# Mutating a minibinder against phosphocarrier protein HPr

The target was phosphocarrier protein HPr from an unclassified Candidatus Omnitrophota organism.

Target sequence: MDSSTLVGMVVEHAETTQAKRSITVPCRLGMHLRVAALVVTMARNFQSDIQLCSNRLCVSAKSMLGMLELAAVRGKRLSLVARGADADRAVQVIADLFESKDVLCKGELTDEEVVDGHA

Starting binder sequence: MSDILDLIVEILISAVDPRDAERGYRVGRRRSEFKRRGGFRVDFRKVKEAIKRVRKELDKKLEKLDEEERELYEEAFEILVEEVKEFIKKNRR

Backbone model:
């Protein structure tokens, strides 16, 4: 019995995992300093390379300069891509952060508090 | 505009006050365009002064925040300073 077959393991030819998710910038004031700080410090807890991409510009979610360079405004759709052993978890945690408007955009008025004037 | 680091500092100062989000967007666009043109020159004294200005504006903001928020901004600022240093080092002639 070779040890490589235990628990289906297979498979270690590709130790890197890739995960991808679409996210949208929820904060009325966009990707400002606090938003970038939360994303970067959270992303640095993971081993995976993590990127946010807007059109042709891809930046590391672990880079403050990169995040600010995106200059993403509210509603901008970004592609969140991670590659590494913990990529699935990294994408999940970061995507959840973008869905937690109260956490990410703390100190801003939400759209529910500001009535949208759609006719 | 004398060099890319002055632009980076303008981005940072604008980002500290999120009520100027439109301004931050315009500055970010100019930074991308400036970088694409390839011009770069470093004045180390101006860099130190710029970081000092950003630090001072950030400290005013941090006085009103609880410890957890202050720690978040402090870590982010340290990361940013390190990235600026690396950027300068890679683009030195």
């Amino acid at each position: 019995m070779d040890s490589s077959t235990l628990v289906g393991m297979v498979v270690e030819h590709a130790e890197t995992t890739q995960a991808k998710r679409s996210i949208t910038v929820p904060c009325r004031l966009g990707m400002h300093l606090r938003v970038a700080a939360l994303v970067v410090t959270m992303a640095r807890n993971f081993q995976s390379d993590i990127q946010l991409c807007s059109n042709r510009l891809c930046v590391s979610a672990k880079s403050m300069l990169g995040m600010l360079e995106l200059a993403a405004v509210r509603g901008k759709r970004l592609s969140l891509v991670a590659r590494g052993a913990d990529a699935d978890r990294a994408v999940q945690v970061i995507a959840d952060l973008f869905e937690s408007k109260d956490v990410l955009c703390k100190g801003e008025l939400t759209d529910e508090e500001v009535v949208d004037g759609h006719a | 505009m004398s060099d890319i680091l002055d632009l980076i500092v303008e981005i940072l100062i604008s980002a500290v006050d999120p009520r100027d989000a439109e301004r931050g967007y315009r500055v970010g666009r100019r930074r991308s365009e400036f970088k694409r043109r390839g011009g770069f020159r470093v004045d180390f004294r101006k860099v130190k002064e710029a970081i000092k200005r950003v630090r001072k504006e950030l400290d005013k903001k941090l006085e009103k925040l609880d410890e957890e928020e202050r720690e978040l901004y402090e870590e982010a600022f340290e990361i940013l300073v390190e990235e600026v240093k690396e950027f300068i080092k890679k683009n030195r002639r």

All structures and binding outcomes here are predictions from computer-modelled interfaces, and none was measured.

Variant 1. Carrying p.Ala21Tyr, the binder was predicted to attach about as firmly as the starting design, the current lead. Ala21, in a binder loop, rested against the target's Leu29, and tyrosine did the same. The ring found no new partner, which suggests a position with spare room but little to reward extra bulk. The mutation was not kept.

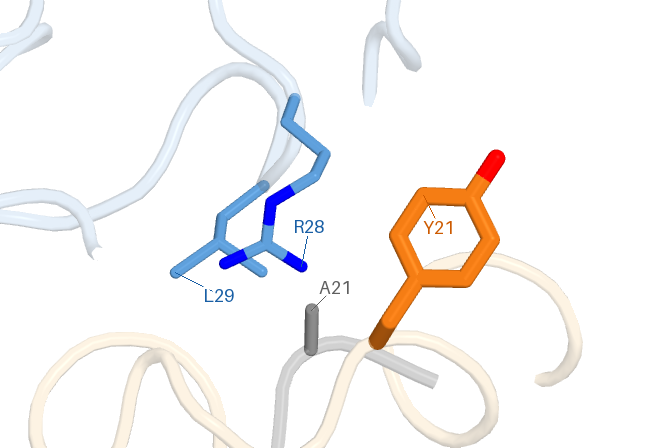
The p.Ala21Tyr site beside target Arg28 and Leu29, with the old side chain gray, the new one orange and target residues blue. In every panel, a dashed line is a polar contact in that particular model; a bond that most other predictions lack is treated as absent in the text.

Variant 2. Following p.Ile79Leu, the binder was expected to bind about as tightly as the current lead. Both isomers, on binder helix 4, lay against target Arg44 and Met64. The pose shifted, bringing binder Val84 onto target Leu65 and breaking the salt bridges from binder Arg31 to target Glu69 and from binder Glu83 to target Arg44. Either hydrophobic shape apparently served, and the lead stayed as it was.

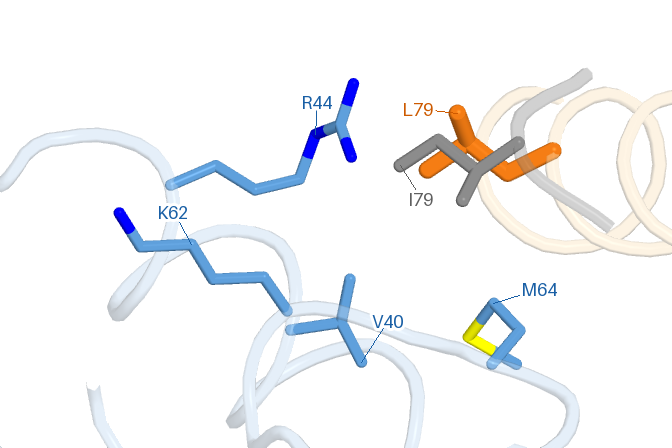
The p.Ile79Leu site with target Val40, Arg44, Lys62 and Met64.

Variant 3. For p.Glu83Leu, the predicted consequence for complex formation was a large loss. Glu83, on binder helix 4, had formed a salt bridge with target Arg44 and hydrogen bonds to Ser63 and the backbone of Met64 and Leu65. With leucine, the binder could not be placed reliably. A hydrocarbon side chain can make none of those polar interactions, which probably explains the loss. Glutamate was retained.

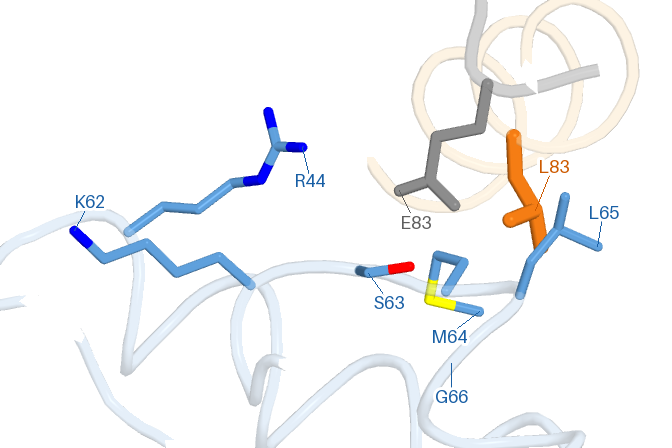
The p.Glu83Leu variant laid onto the lead's pose, with target Arg44 and Lys62 through Gly66.

Variant 4. In the p.Leu80Tyr variant, the binder's modelled hold on the target was essentially unchanged. Leu80, on binder helix 4, had nestled against target Met64 and Leu65. Tyrosine kept only Leu65, while binder Ser32 gained a hydrogen bond to target Glu69. An aromatic ring seemed an adequate cover for this hydrophobic patch, but offered no advantage and was dropped.

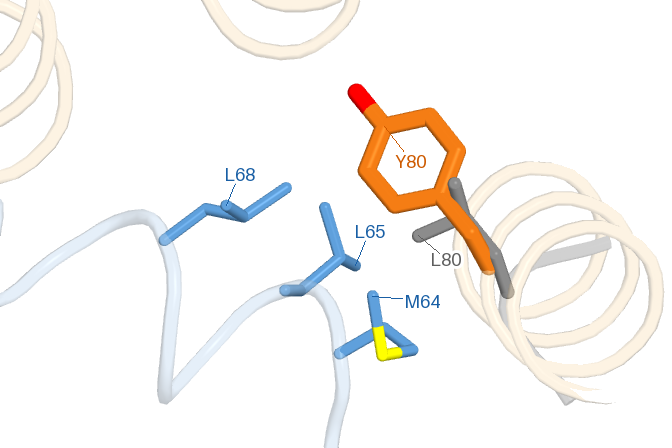
The p.Leu80Tyr site with target Met64, Leu65 and Leu68.

Variant 5. The predicted binding outcome for p.Ile11Thr, compared with the current lead, was a wash. Ile11, on binder helix 1, had leaned on target Leu68, which the smaller, more polar threonine only grazed. The salt bridge from binder Arg31 to target Glu69 also disappeared. Neither interaction seemed essential in this design, and isoleucine stayed.

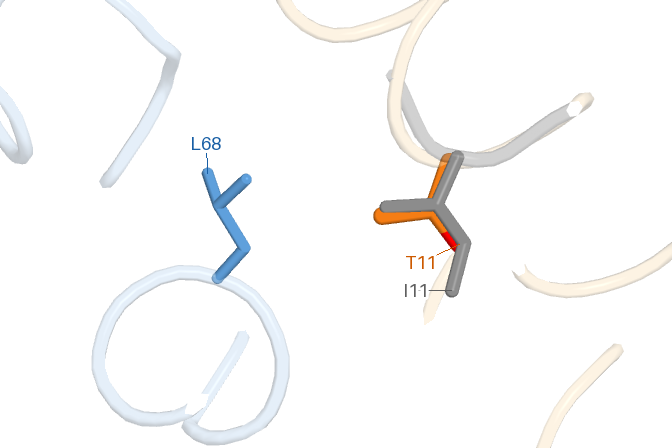
The p.Ile11Thr site with target Leu68.

Variant 6. Carrying p.Val9Ile, the binder was predicted to attach far more firmly. Neither valine nor isoleucine at this helix 1 position made steady contact with the target. Elsewhere, binder Glu82 gained a salt bridge to target Arg44, and binder Ala15 left target Leu33. The extra carbon may have adjusted how the binder's own helices fit together, though the contacts do not explain so large a gain. This variant became the current lead, and Ile9 was carried forward.

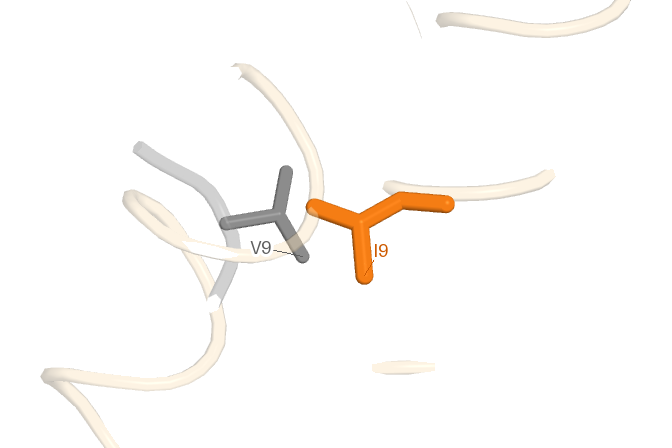
The p.Val9Ile site, with no target residue close enough to be drawn.

Variant 7. Following p.Gly24Ser, the binder was expected to bind less tightly than the new lead. Gly24, on binder helix 2, had just brushed target Leu68, Glu69 and Ala71, whereas serine met target His32. Binder Arg31 gained a hydrogen bond to the target's Leu65 backbone and binder Lys35 paired with target Glu69, but the bridge from binder Glu82 to target Arg44 broke. Glycine, lacking a side chain, may have allowed a closer approach, and it was retained.

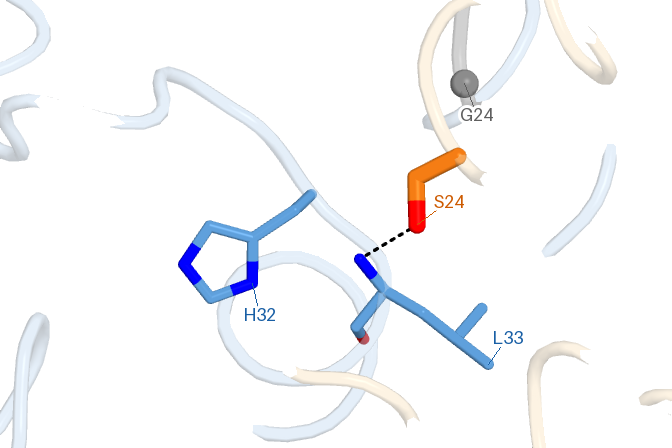
The p.Gly24Ser site with target His32 and Leu33, the old binder laid onto the new pose.

Variant 8. For p.Ala76His, the computed effect on complex formation was a loss. Ala76, on binder helix 4, had sat against target Ala37 and Met64. Histidine kept both, reached Val40, and hydrogen-bonded to Thr41 and the Ala37 backbone. However, the pose moved: binder Arg31 traded target Leu65 for Leu57, binder Glu75 left target Thr41, and binder Glu82 lost target Arg44. The ring probably needed more room than the original fit allowed, a cost its new bonds did not repay. Alanine stayed.

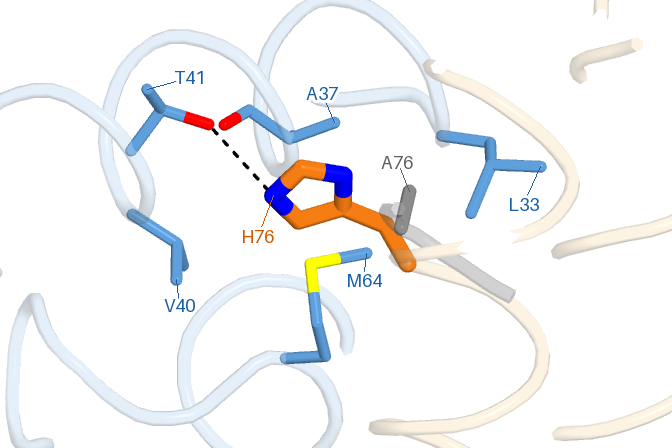
The p.Ala76His site with target Leu33, Ala37, Val40, Thr41 and Met64.

Variant 9. In the p.Gly24Ala variant, the binder's predicted hold was much weaker. Alanine had no lasting target contact in place of glycine's light touch, and the bridge from binder Glu82 to target Arg44 was again lost. Alanine normally stabilizes a helix better than glycine, so the result suggested that space mattered more here, although the contacts do not show why it fared worse than serine. It was discarded.

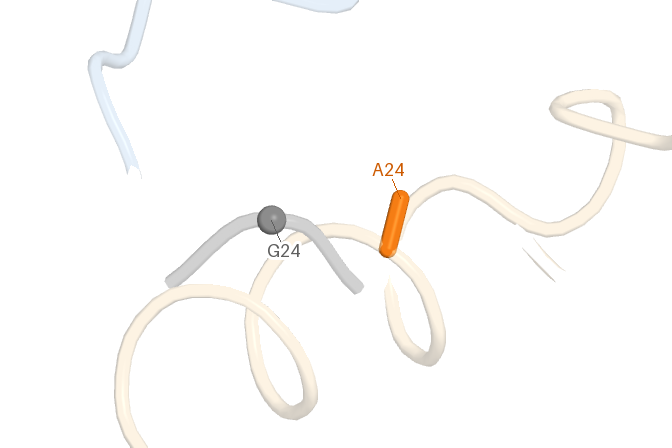
The p.Gly24Ala site, the old binder laid onto the new pose, with no target residue close enough to be drawn.

Variant 10. The modelled binding outcome for p.Val27Ser, relative to the current lead, was a large loss. Neither residue at this helix 2 position touched the target consistently. Yet the pose shifted, with binder Ile11 and Arg31 leaving target Leu65 and binder Tyr25 leaving target Ala71. Valine may have supported the binder's hydrophobic packing in a way that small, polar serine could not. Valine was kept.

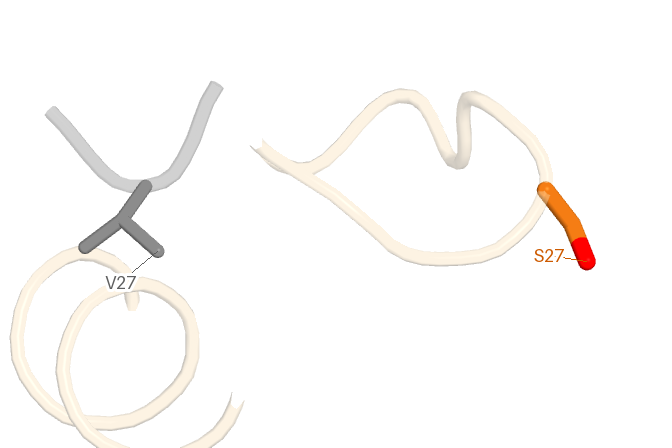
The p.Val27Ser site, the old binder laid onto the new pose, with no target residue near enough to show.

Variant 11. Carrying p.Gly24Asn, the binder was predicted to attach less firmly. Asparagine found no stable partner where glycine had skimmed the target. Binder Tyr25 lost target Ala71, and binder Glu82 lost target Arg44. Polar and nonpolar replacements had now both fallen short of Gly24, consistent with any side chain disturbing the fit. The lead was unchanged.

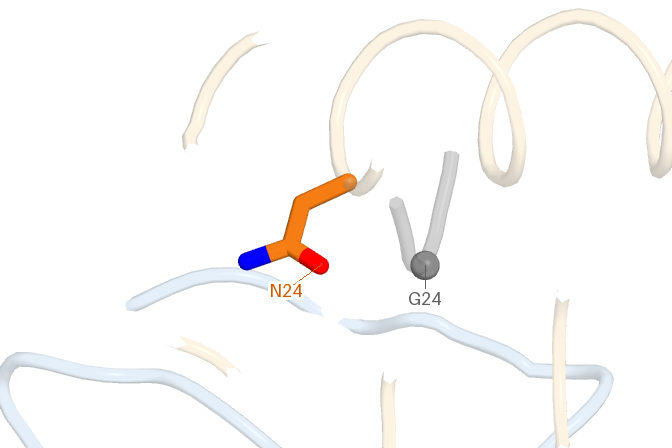
The p.Gly24Asn site, the old binder laid onto the new pose, with no target residue within drawing range.

Variant 12. Following p.Arg31Met, the binder was expected to bind less tightly. Arg31, on binder helix 2, had lain against target Leu65 while forming a salt bridge with target Glu69. Methionine touched both but had no charge to offer. Binder Lys35 took up a bridge to that glutamate and binder Ala15 regained target Leu33, while binder Glu82 lost target Arg44. Arginine's long chain and positive tip seemed better matched to this mixed surface, and it stayed.

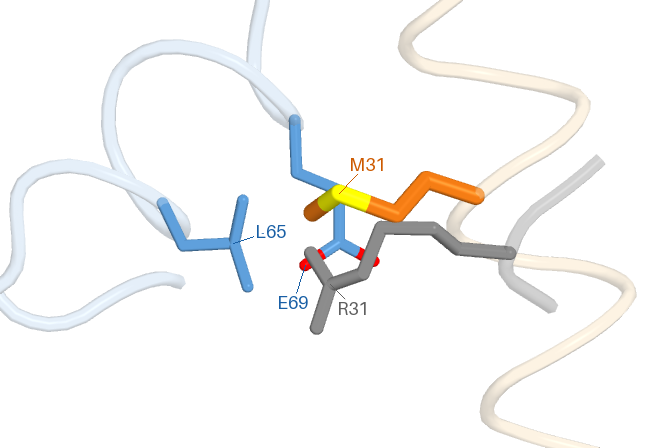
The p.Arg31Met site with target Leu65 and Glu69, the old binder laid onto the new pose.

Variant 13. For p.Glu83Lys, the predicted consequence was a large loss in complex formation. No trustworthy binding arrangement emerged to replace the one in which Glu83 engaged target Arg44, Ser63, Met64 and Leu65. Lysine would put a positive charge beside that arginine and cannot accept hydrogen bonds from backbone amides, so it probably mismatched the site on both counts. It was not carried forward.

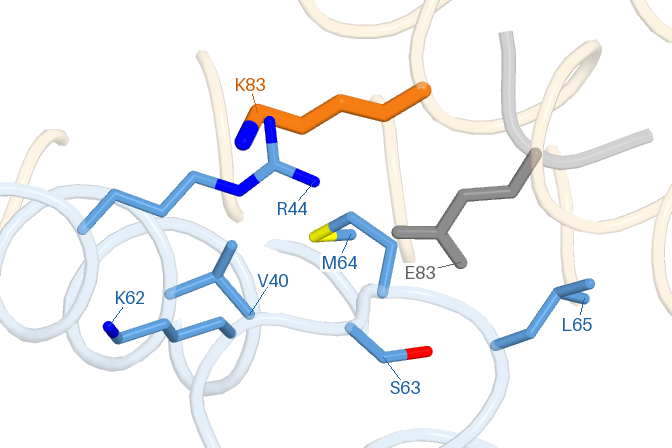
The p.Glu83Lys variant laid onto the lead's pose, with target Val40, Arg44 and Lys62 through Leu65.

Variant 14. In the p.Glu83Ser variant, the computed hold on the target was much weaker. Serine preserved hydrogen bonds to target Ser63 and the Met64 backbone, but lacked glutamate's bond to the Leu65 backbone and its bridge to Arg44. In a shifted pose, binder Phe87 reached target Leu65 as binder Ile11 and Arg31 left it, and binder Tyr25 lost target Ala71. Taken with leucine and lysine, this implied that the site needs glutamate's combination of reach, charge and hydrogen bonding. Glu83 remained.

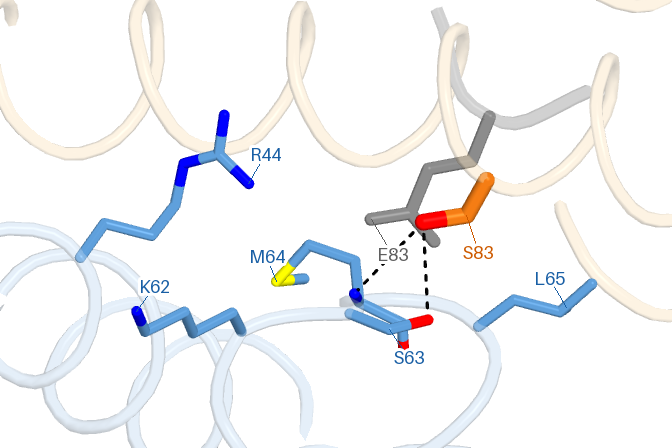
The p.Glu83Ser site with target Arg44 and Lys62 through Leu65.

Variant 15. The predicted binding outcome for p.Leu80Ser, against the current lead, was a large loss. Leucine had covered target Met64 and Leu65, whereas serine scarcely reached Met64. Since tyrosine had been tolerated in the starting design, the likely requirement was enough hydrophobic bulk to shield this patch from water. Leucine was kept.

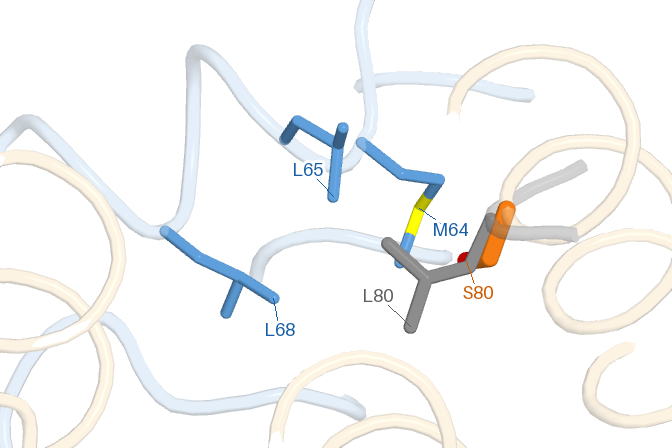
The p.Leu80Ser site with target Met64, Leu65 and Leu68.

Variant 16. Carrying p.Leu72Asn, the binder was predicted to attach far less firmly. Leu72, on binder helix 4, had fitted against Arg34, Ala37 and Leu38 of a target helix. With asparagine, the binder's placement became uncertain. The two residues are similar in size, so the probable problem was a polar amide facing a largely nonpolar surface. The mutation was set aside.

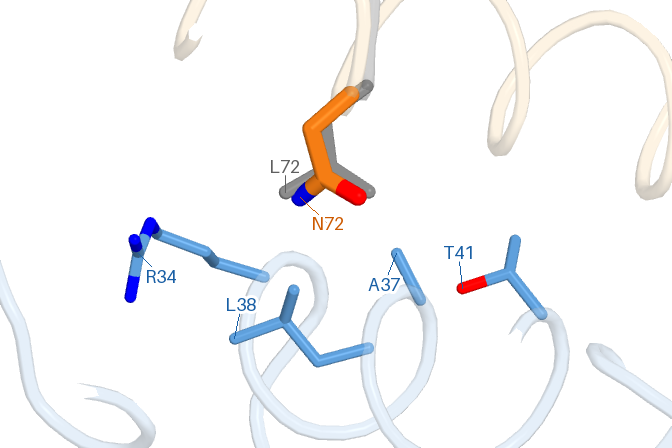
The p.Leu72Asn site with target Arg34, Ala37, Leu38 and Thr41.

Variant 17. Following p.Gly28Arg, the binder was expected to bind more tightly. Gly28, on binder helix 2, had only grazed target Glu69. Arginine lay against that residue, without a salt bridge, and extended to Leu57 on a target strand. Binder Ser14 and Val27 also met target Leu68, so broader packing plausibly explains the gain. Binder Tyr25 lost target Ala71 and binder Glu82 lost target Arg44, suggesting that this bridge, absent from several poorer variants, was dispensable. The variant became the current lead, carrying Ile9 and Arg28.

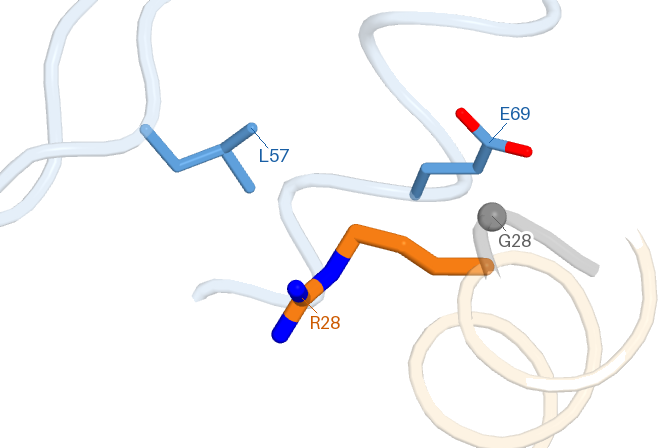
The p.Gly28Arg site with target Leu57 and Glu69.

Variant 18. For p.Arg31Tyr, the modelled effect on complex formation was a large loss. Tyrosine touched target Glu69 but lacked arginine's salt bridge to it and its contact with Leu65. Binder Ile11 and Ala15 replaced Ser14 and Val27 against target Leu68, Ile11 left target Leu65, and Ala15 gained a backbone hydrogen bond with target Leu33. As with methionine, a neutral residue seemed a poor substitute, although the bridge alone may not explain this, since variants 2 and 5 lost it at no evident cost. Arginine was retained.

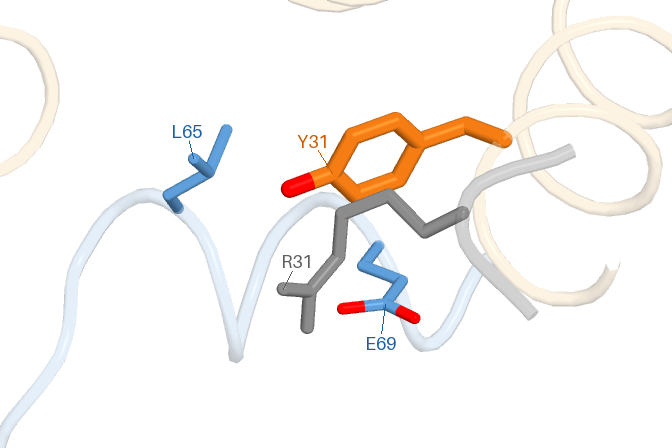
The p.Arg31Tyr site with target Leu65 and Glu69, the old binder laid onto the new pose.

The best design overall was variant 17, combining p.Val9Ile and p.Gly28Arg. It was predicted to bind far better than the starting design, with a confidently modelled interface.

Final binder sequence: MSDILDLIIEILISAVDPRDAERGYRVRRRRSEFKRRGGFRVDFRKVKEAIKRVRKELDKKLEKLDEEERELYEEAFEILVEEVKEFIKKNRR

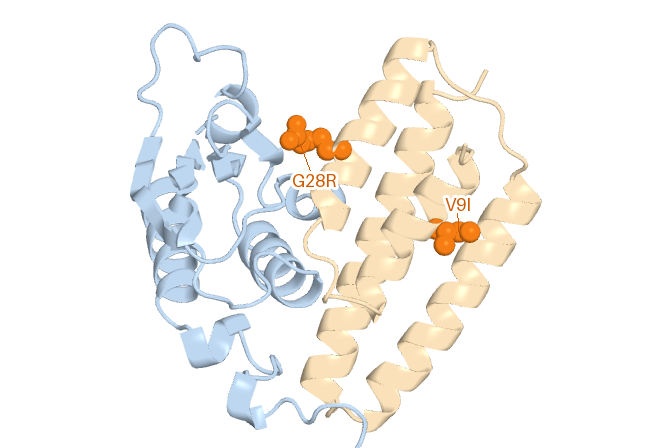
The whole final complex, with the target pale blue, the binder pale orange and the side chains that differ from the start as orange spheres.

For this target, the predictions favored a binder anchored by helix 4. They called for glutamate at binder position 83, facing target Arg44, Ser63 and the Met64 and Leu65 backbone. They also favored leucine at 72 against target Ala37 and Leu38, a small residue at 76, an aliphatic one at 79, and a bulky hydrophobe at 80 over target Met64 and Leu65. Binder Glu69, paired with target Arg34 and Lys106, and binder Tyr73, against target Leu33 and Arg34, contributed contacts but were never varied.

On binder helix 2, the predictions favored glycine at 24, valine at 27, and arginines at 28 and 31 along the target's Leu57, Leu65 and Glu69. Isoleucine was preferred at binder position 9 despite lying off the interface, while positions 11 and 21 tolerated the changes tried in the starting design. The predictions argued against replacing Glu83, putting small or polar residues at 27, 72 or 80, adding bulk at 24 or 76, and removing the charge at 31.